# A nanobody against L-rhamnose mutarotase

An aspartate projects from a helix of the Actinomycetes L-rhamnose mutarotase, placing a negative charge beside a patch of methionines and phenylalanines. This was the site occupied by the modelled nanobody. All structures and binding effects here came from calculation, not experiment.

Target: MRVALHSVLKEGQESGYEREHATVPADLLESLGRAGITNWRIWRSGRHLFHLVDCEDFAATMAALDEDPVNHRWQEFIGAYVDHFETTAGSPVEGSAQMALGEVWELRAQAAQAGGDAG

Starting nanobody: QVQLQESGGGLVQAGGSLRLSCAASGNIRNILASGWYRQAPGKEREFVAGISAFGGTYYADSVKGRFTISRDNAKNTVYLQMNSLKPEDTAVYYCAVSFRMFIPGKSNVDYWGQGTQVTVSS

Modelled complex:
């Protein structure tokens, strides 16, 4: 499955965030793979970060990372740069799925329904 | 602004139980992770328990198996059930909330409660 997220950096932390993500620790890469992440891309526009995460089961992946000391050390470290994650629900925080952005449209999905000529 | 109101602290004998509560109010829409820290006299404030944005729970090694964190999102309240209390659990307990996915690490805490005293007598 593919999950889109939106986070916001603390003011002035843009270049530091990019520097720290130029090469993340090798033990973090191993932890992400064990948790079921197959790819993770991050784009920045000003203080805004847009994430695209490929995984089999996002809830199971996050539950595994919740228990991972390597992820906890990384999250404590990177917390100096990140201000918050945006939520998409119109209600108080209920369930963690509220951080996932709603997909509006996917070309391949539409083309596949039209008979598969998009190939 | 977020306001945090802790309750449920007090004096208890070793082996006893207490339940702490922390009610959040104000601009709470972006609270994603919640948890508890504690500070004994002369020591650094330390992480106790947390609930991540994803509902997963995490505990400091010193409290695993004895403490349980839970959250009631309808009431915007987080709880810490403390069982099998020991004198070394004596501390001021602070509610903590974060606008990020995880609560461990003080740099992730956006708002702190004023603290509630827990005293465990031998």
């Amino acid at each position: 499955m593919r999950v889109a997220l939106h986070s916001v950096l603390k003011e002035g932390q843009e270049s530091g965030y990019e520097r720290e993500h130029a090469t993340v620790p090798a033990d973090l890469l191993e932890s992400l793979g064990r948790a079921g992440i197959t790819n993770w891309r991050i784009w920045r526009s000003g203080r805004h970060l847009f994430h695209l995460v490929d995984c089999e089961d996002f809830a199971a992946t996050m539950a595994a990372l919740d228990e991972d000391p390597v992820n906890h050390r990384w999250q404590e470290f990177i917390g100096a740069y990140v201000d918050h994650f945006e939520t998409t629900a119109g209600s108080p925080v209920e369930g963690s799925a509220q951080m996932a952005l709603g997909e509006v449209w996917e070309l391949r999905a539409q083309a596949a329904q039209a008979g598969g000529d998009a190939g | 602004q977020v306001q945090l109101q802790e309750s449920g602290g007090g004096l208890v004998q070793a082996g006893g139980s207490l339940r702490l509560s922390c009610a959040a109010s104000g601009n709470i829409r972006n609270i994603l992770a919640s948890g508890w820290y504690r500070q004994a006299p002369g020591k650094e404030r330390e992480f106790v328990a947390g609930i991540s944005a994803f509902g997963g729970t995490y505990y400091a090694d010193s409290v695993k198996g004895r403490f349980t964190i839970s959250r009631d999102n309808a009431k915007n309240t987080v709880y810490l059930q403390m069982n099998s209390l020991k004198p070394e659990d004596t501390a001021v307990y602070y509610c903590a909330v974060s606008f990020r996915m995880f609560i461990p690490g003080k740099s992730n805490v956006d708002y702190w409660g004023q603290g509630t005293q827990v005293t465990v007598s031998s």

Numbering is sequential along each chain, with no antibody scheme. Initially, the binder's CDR2 met that aspartate, D66, and target F58, M62 and M99, while CDR3 paired with the target strand at F85. Each mutant was made from the running best.

## 1. S52->I

Binder S52, in CDR2, hydrogen-bonded to target D66. With isoleucine, predicted affinity decreased, and the starting design stood. No reliable pose emerged, but a branched hydrocarbon was probably a poor replacement for a hydroxyl beside a carboxylate.

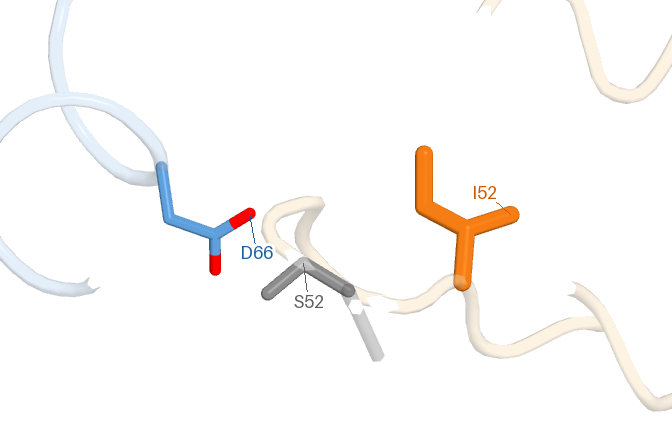
S52->I beside target D66, with the old side chain gray, the new one orange and the target blue. Here and below, any dashes link polar atoms that lie close in one sampled model; the text counts only contacts that most of the models share.

## 2. F99->R

In CDR3, F99 rested against target H84 and shared a backbone hydrogen bond with F85. Arginine was predicted to bind much more tightly and entered the running best. It kept both contacts and added a salt bridge to target D83, the likely source of the gain.

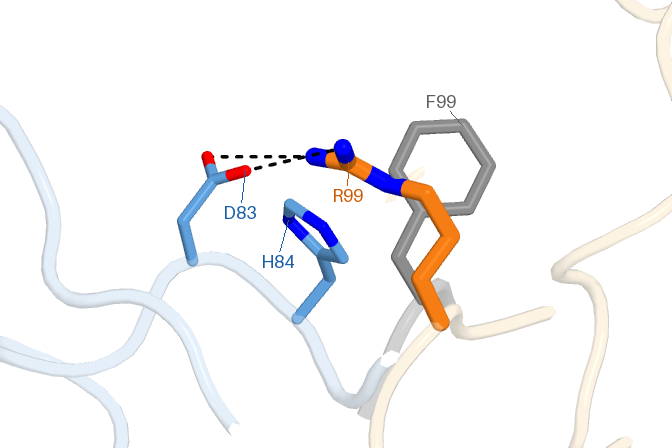
F99->R with target D83 and H84.

## 3. N30->D, S52->F, F54->S

N30 in CDR1 hydrogen-bonded to target T87; in CDR2, S52 engaged target D66, and F54 covered target M62, S96 and M99. The calculation strongly disfavored this mutant and could not place it reliably. Losing the serine hydroxyl or the ring at 54 could have been responsible.

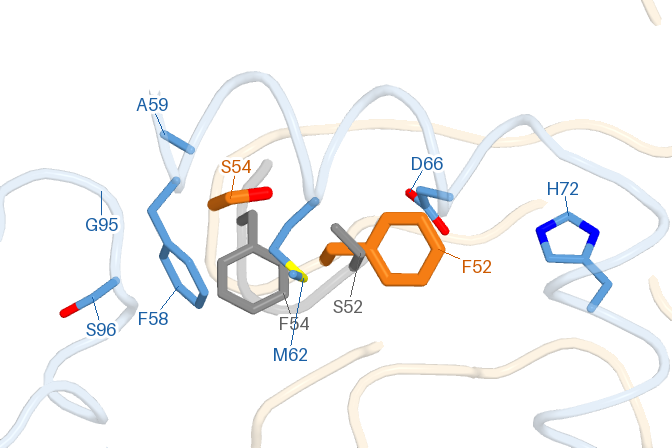
F54->S and S52->F laid onto the earlier pose, near target F58, M62, D66 and S96.

## 4. T57->S, R99->A, F102->Y

T57 in CDR2 had no steady partner. In CDR3, R99 held target D83, H84 and F85, while F102 lay against target D66 and Q75. Predicted affinity fell sharply, leaving no dependable pose. Removing the salt bridge probably contributed, though the other mutations were not tested separately.

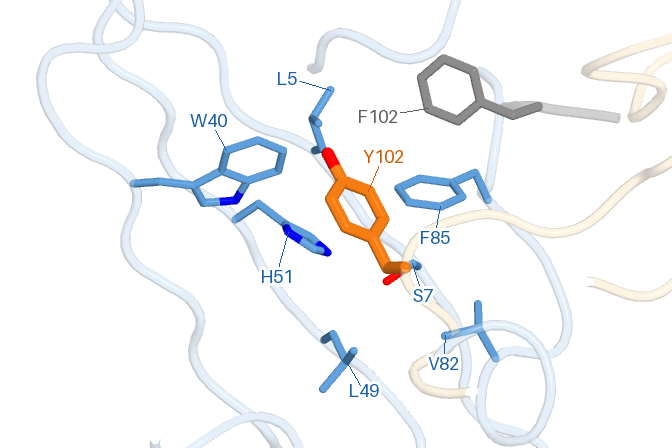
F102->Y laid onto the earlier pose, with target L5, W40, V82 and F85.

## 5. N30->Q, L32->A, F54->R

In CDR1, N30 bonded to target T87 and L32 touched target M99, which binder F54 also contacted along with M62 and S96. The modelled interface deteriorated severely, and the pose was uncertain. Trimming leucine and bringing a charge to the methionines plausibly spoiled hydrophobic packing.

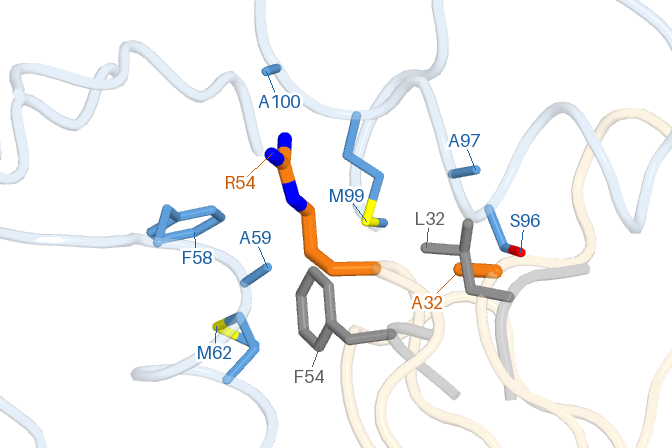
F54->R and L32->A near target F58, M62, S96 and M99.

## 6. L32->V, F54->V, G105->N

Binder L32 and F54 shared target M99, while G105 in CDR3 grazed target E76. This mutant was predicted to bind more weakly. V32 kept M99, V54 stayed on the patch without reaching it, and N105 hydrogen-bonded to E76. Contacts appeared elsewhere, but binder Y58 lost its packing against target H72, as did R100 against target V82 and D83, suggesting a shifted fit.

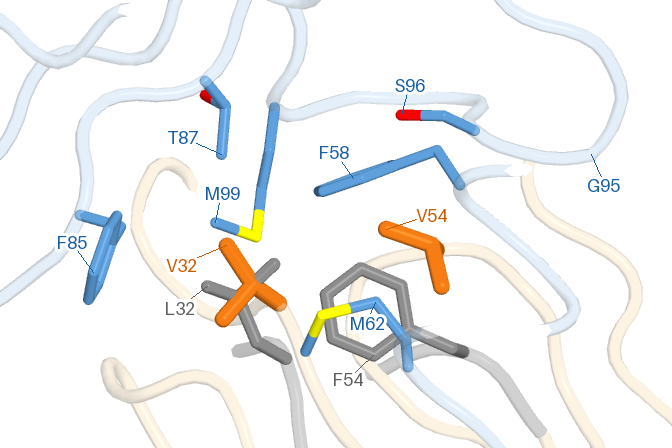
F54->V and L32->V with target F58, M62, F85 and M99.

## 7. N30->V, Y58->F, R100->Q

Binder N30 bonded to target T87, and Y58 in CDR2 leaned on target H72. R100 in CDR3 hydrogen-bonded to the target backbone at G79 and V82, close to K10. Predicted affinity increased, and all three mutations were carried forward. V30 had no steady contact, binder F58 retained H72, and Q100 kept both backbone bonds. Relief of charge repulsion from K10 is a plausible but unisolated explanation.

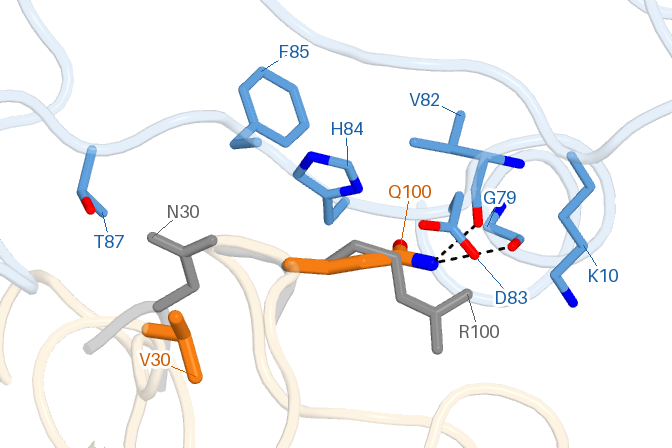
R100->Q and N30->V with target K10, G79, V82 and T87.

## 8. L32->S, A53->W

Binder L32 contacted target T87 and M99, and A53 in CDR2 just reached M99. The pair was predicted to weaken binding greatly. W53 spread over target G95, S96, Q98 and M99, but S32 scarcely met its partners, binder F54 lost M99, and binder F102 lost target D66. The indole may have displaced better packing than it supplied.

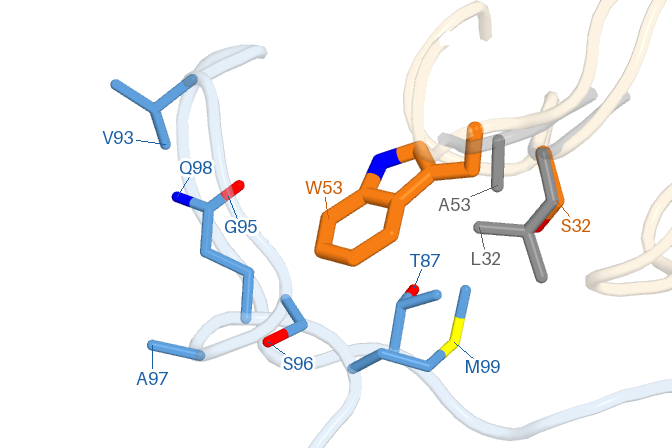
A53->W and L32->S near target T87, S96, Q98 and M99.

## 9. I28->F, L32->S, G56->N

In CDR1, I28 touched target P92, and L32 target T87 and M99; in CDR2, the G56 backbone bonded to target D66. The calculation disfavored this combination. F28 kept P92 and N56 engaged target D66 and E67, but S32 lost the leucine's contacts. Binder R99 and Q100 also lost bonds to target F85 and G79, hinting that the disturbance reached CDR3.

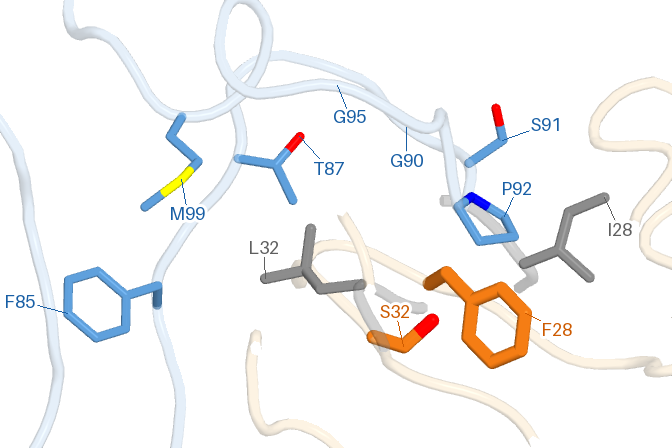
L32->S and I28->F with target T87, P92 and M99.

## 10. G56->Y

Binder G56, whose backbone bonded to target D66, was now changed alone. Predicted affinity dropped steeply. Tyrosine lay against target D66 and E67 without that hydrogen bond, so glycine's small size or flexibility probably allowed a closer approach.

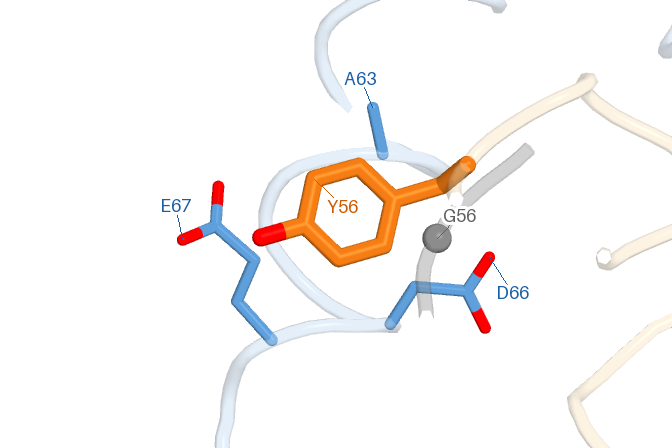
G56->Y beside target A63, D66 and E67.

## 11. I28->T, F58->L

Binder I28 rested on target P92, and binder F58 on target H72. The modelled interface improved, making this the running best. T28 had no steady contact, while L58 kept H72. The binder's T57 backbone gained a bond to target E67, M101 reached target W40, and I103 met target D66, though L32 lost target T87. The smaller leucine may have let the loops settle, but either mutation could have contributed.

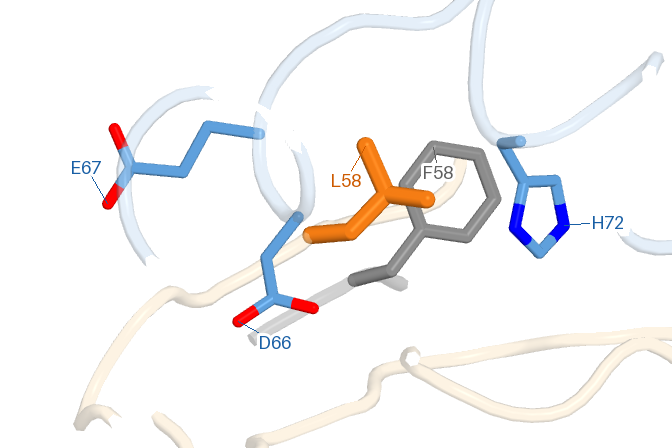
Binder F58->L with target D66, E67 and H72.

## 12. G105->H

Binder G105 only brushed target H72 and E76. Histidine was predicted to weaken binding. It packed against E76, and CDR1 gained contacts with target T87, but binder N108 lost its bond to the target Q75 backbone. Added bulk may have shifted CDR3.

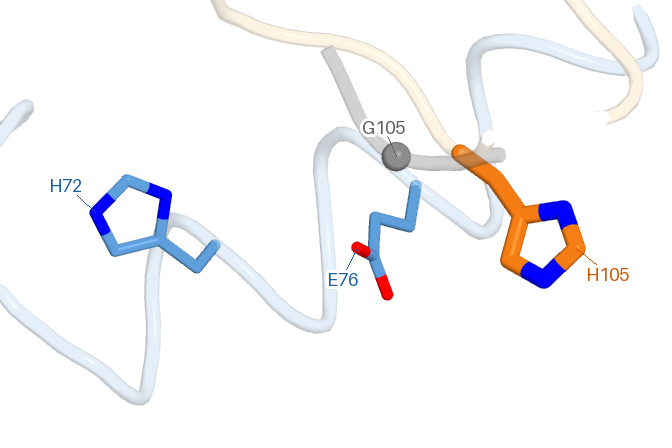
G105->H near target H72 and E76.

## 13. G105->R

The same glycine, at the edge of target H72 and E76, became arginine. Predicted affinity decreased. R105 formed a salt bridge with E76, yet binder T57 lost target E67, and M101 lost target W40 and M62. The new charge pair apparently did not repay those losses.

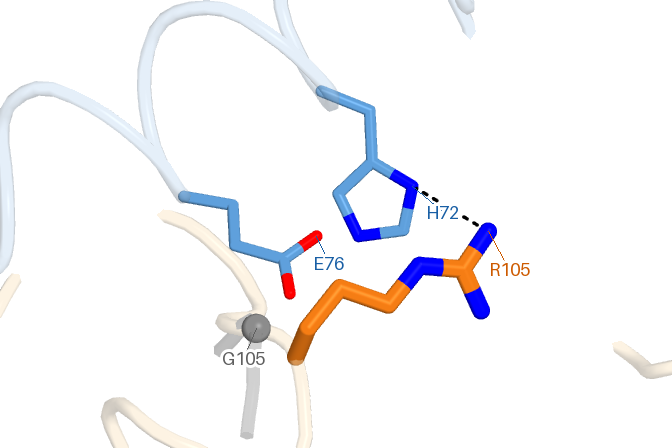
G105->R near target H72 and E76.

## 14. I103->V, G105->R

I103 in CDR3 held target D66 through packing and a backbone hydrogen bond, while G105 skimmed target H72 and E76. The mutant was disfavored by the calculation. R105 again paired with E76, but V103 had no steady contact, and binder F54 lost target F58, A63 and S96. Shortening residue 103 did not appear to rescue the arginine.

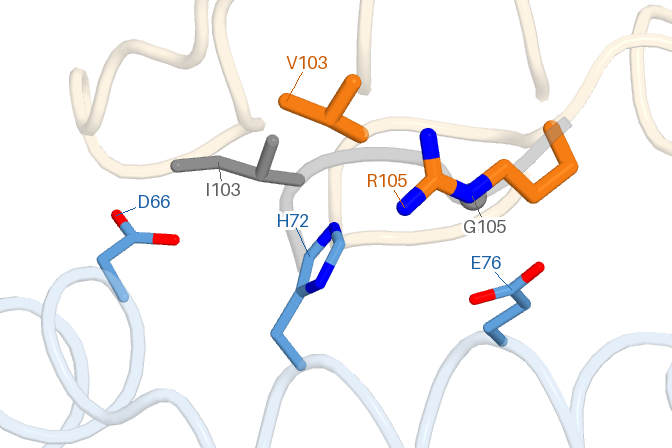
G105->R and I103->V with target D66, H72 and E76.

## 15. L58->F, I103->V

Binder L58 touched target H72, and I103 engaged target D66. The modelled interface deteriorated. The restored ring contacted target P69 and H72, while V103 left D66 for H72. Despite gains elsewhere, binder T57 lost target E67 and M101 lost target M62, suggesting a poorer fit along this helical face.

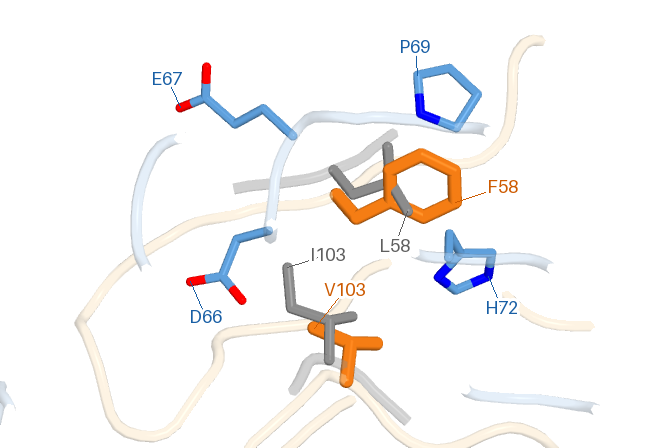
L58->F and I103->V with target D66, E67, P69 and H72.

## 16. S52->Y, G56->E

Binder S52 hydrogen-bonded to target D66, and G56 now lightly touched target A63, D66 and E67. This mutant was predicted to bind far more weakly and gave no trustworthy pose. Crowding by tyrosine and repulsion between glutamate and the two acids were both plausible causes.

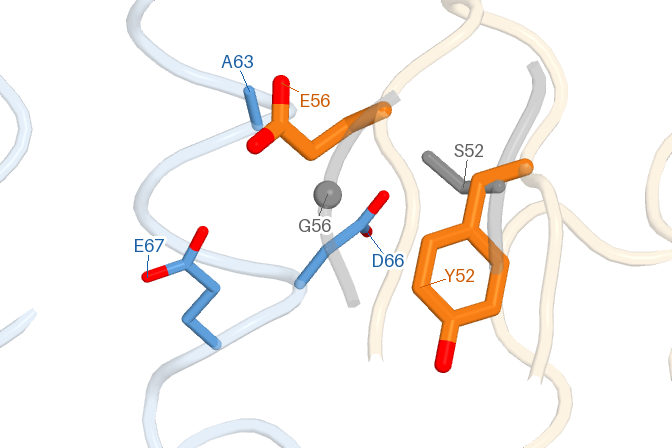
G56->E and S52->Y beside target A63, D66 and E67.

## The final design and what the target wants

Mutant 11 was the overall best, carrying I28->T, N30->V, Y58->L, F99->R and R100->Q. It was predicted to bind far more tightly than the start, with a confidently modelled interface.

Final nanobody: QVQLQESGGGLVQAGGSLRLSCAASGNTRVILASGWYRQAPGKEREFVAGISAFGGTLYADSVKGRFTISRDNAKNTVYLQMNSLKPEDTAVYYCAVSRQMFIPGKSNVDYWGQGTQVTVSS

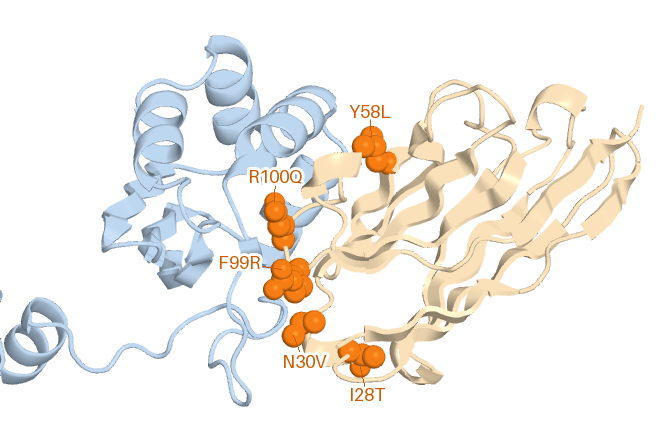
The final complex, with the target pale blue, the binder pale orange and mutated side chains as orange spheres.

Along the target strand, the predictions favor arginine at binder position 99, pairing with target D83 while keeping the backbone bond to F85. This was the only gain traced to a single mutation. Neutral glutamine at 100, near target K10, and leucine at 58, against target H72, were favored within combinations.

Around target D66, the models favor a small hydrogen-bonding serine at binder 52, glycine at 56 and probably isoleucine at 103. Hydrophobic binder residues L32, F54, M101 and F102 covered the patch around target M62 and M99, although none was mutated alone.

The calculations argue against bulk at binder 52 or 56, against shrinking 32 or 54, and against replacing G105. Every replacement at 105 reached target E76, yet each of those mutants lost predicted affinity: even a new salt bridge has to be weighed against the contacts it disturbs.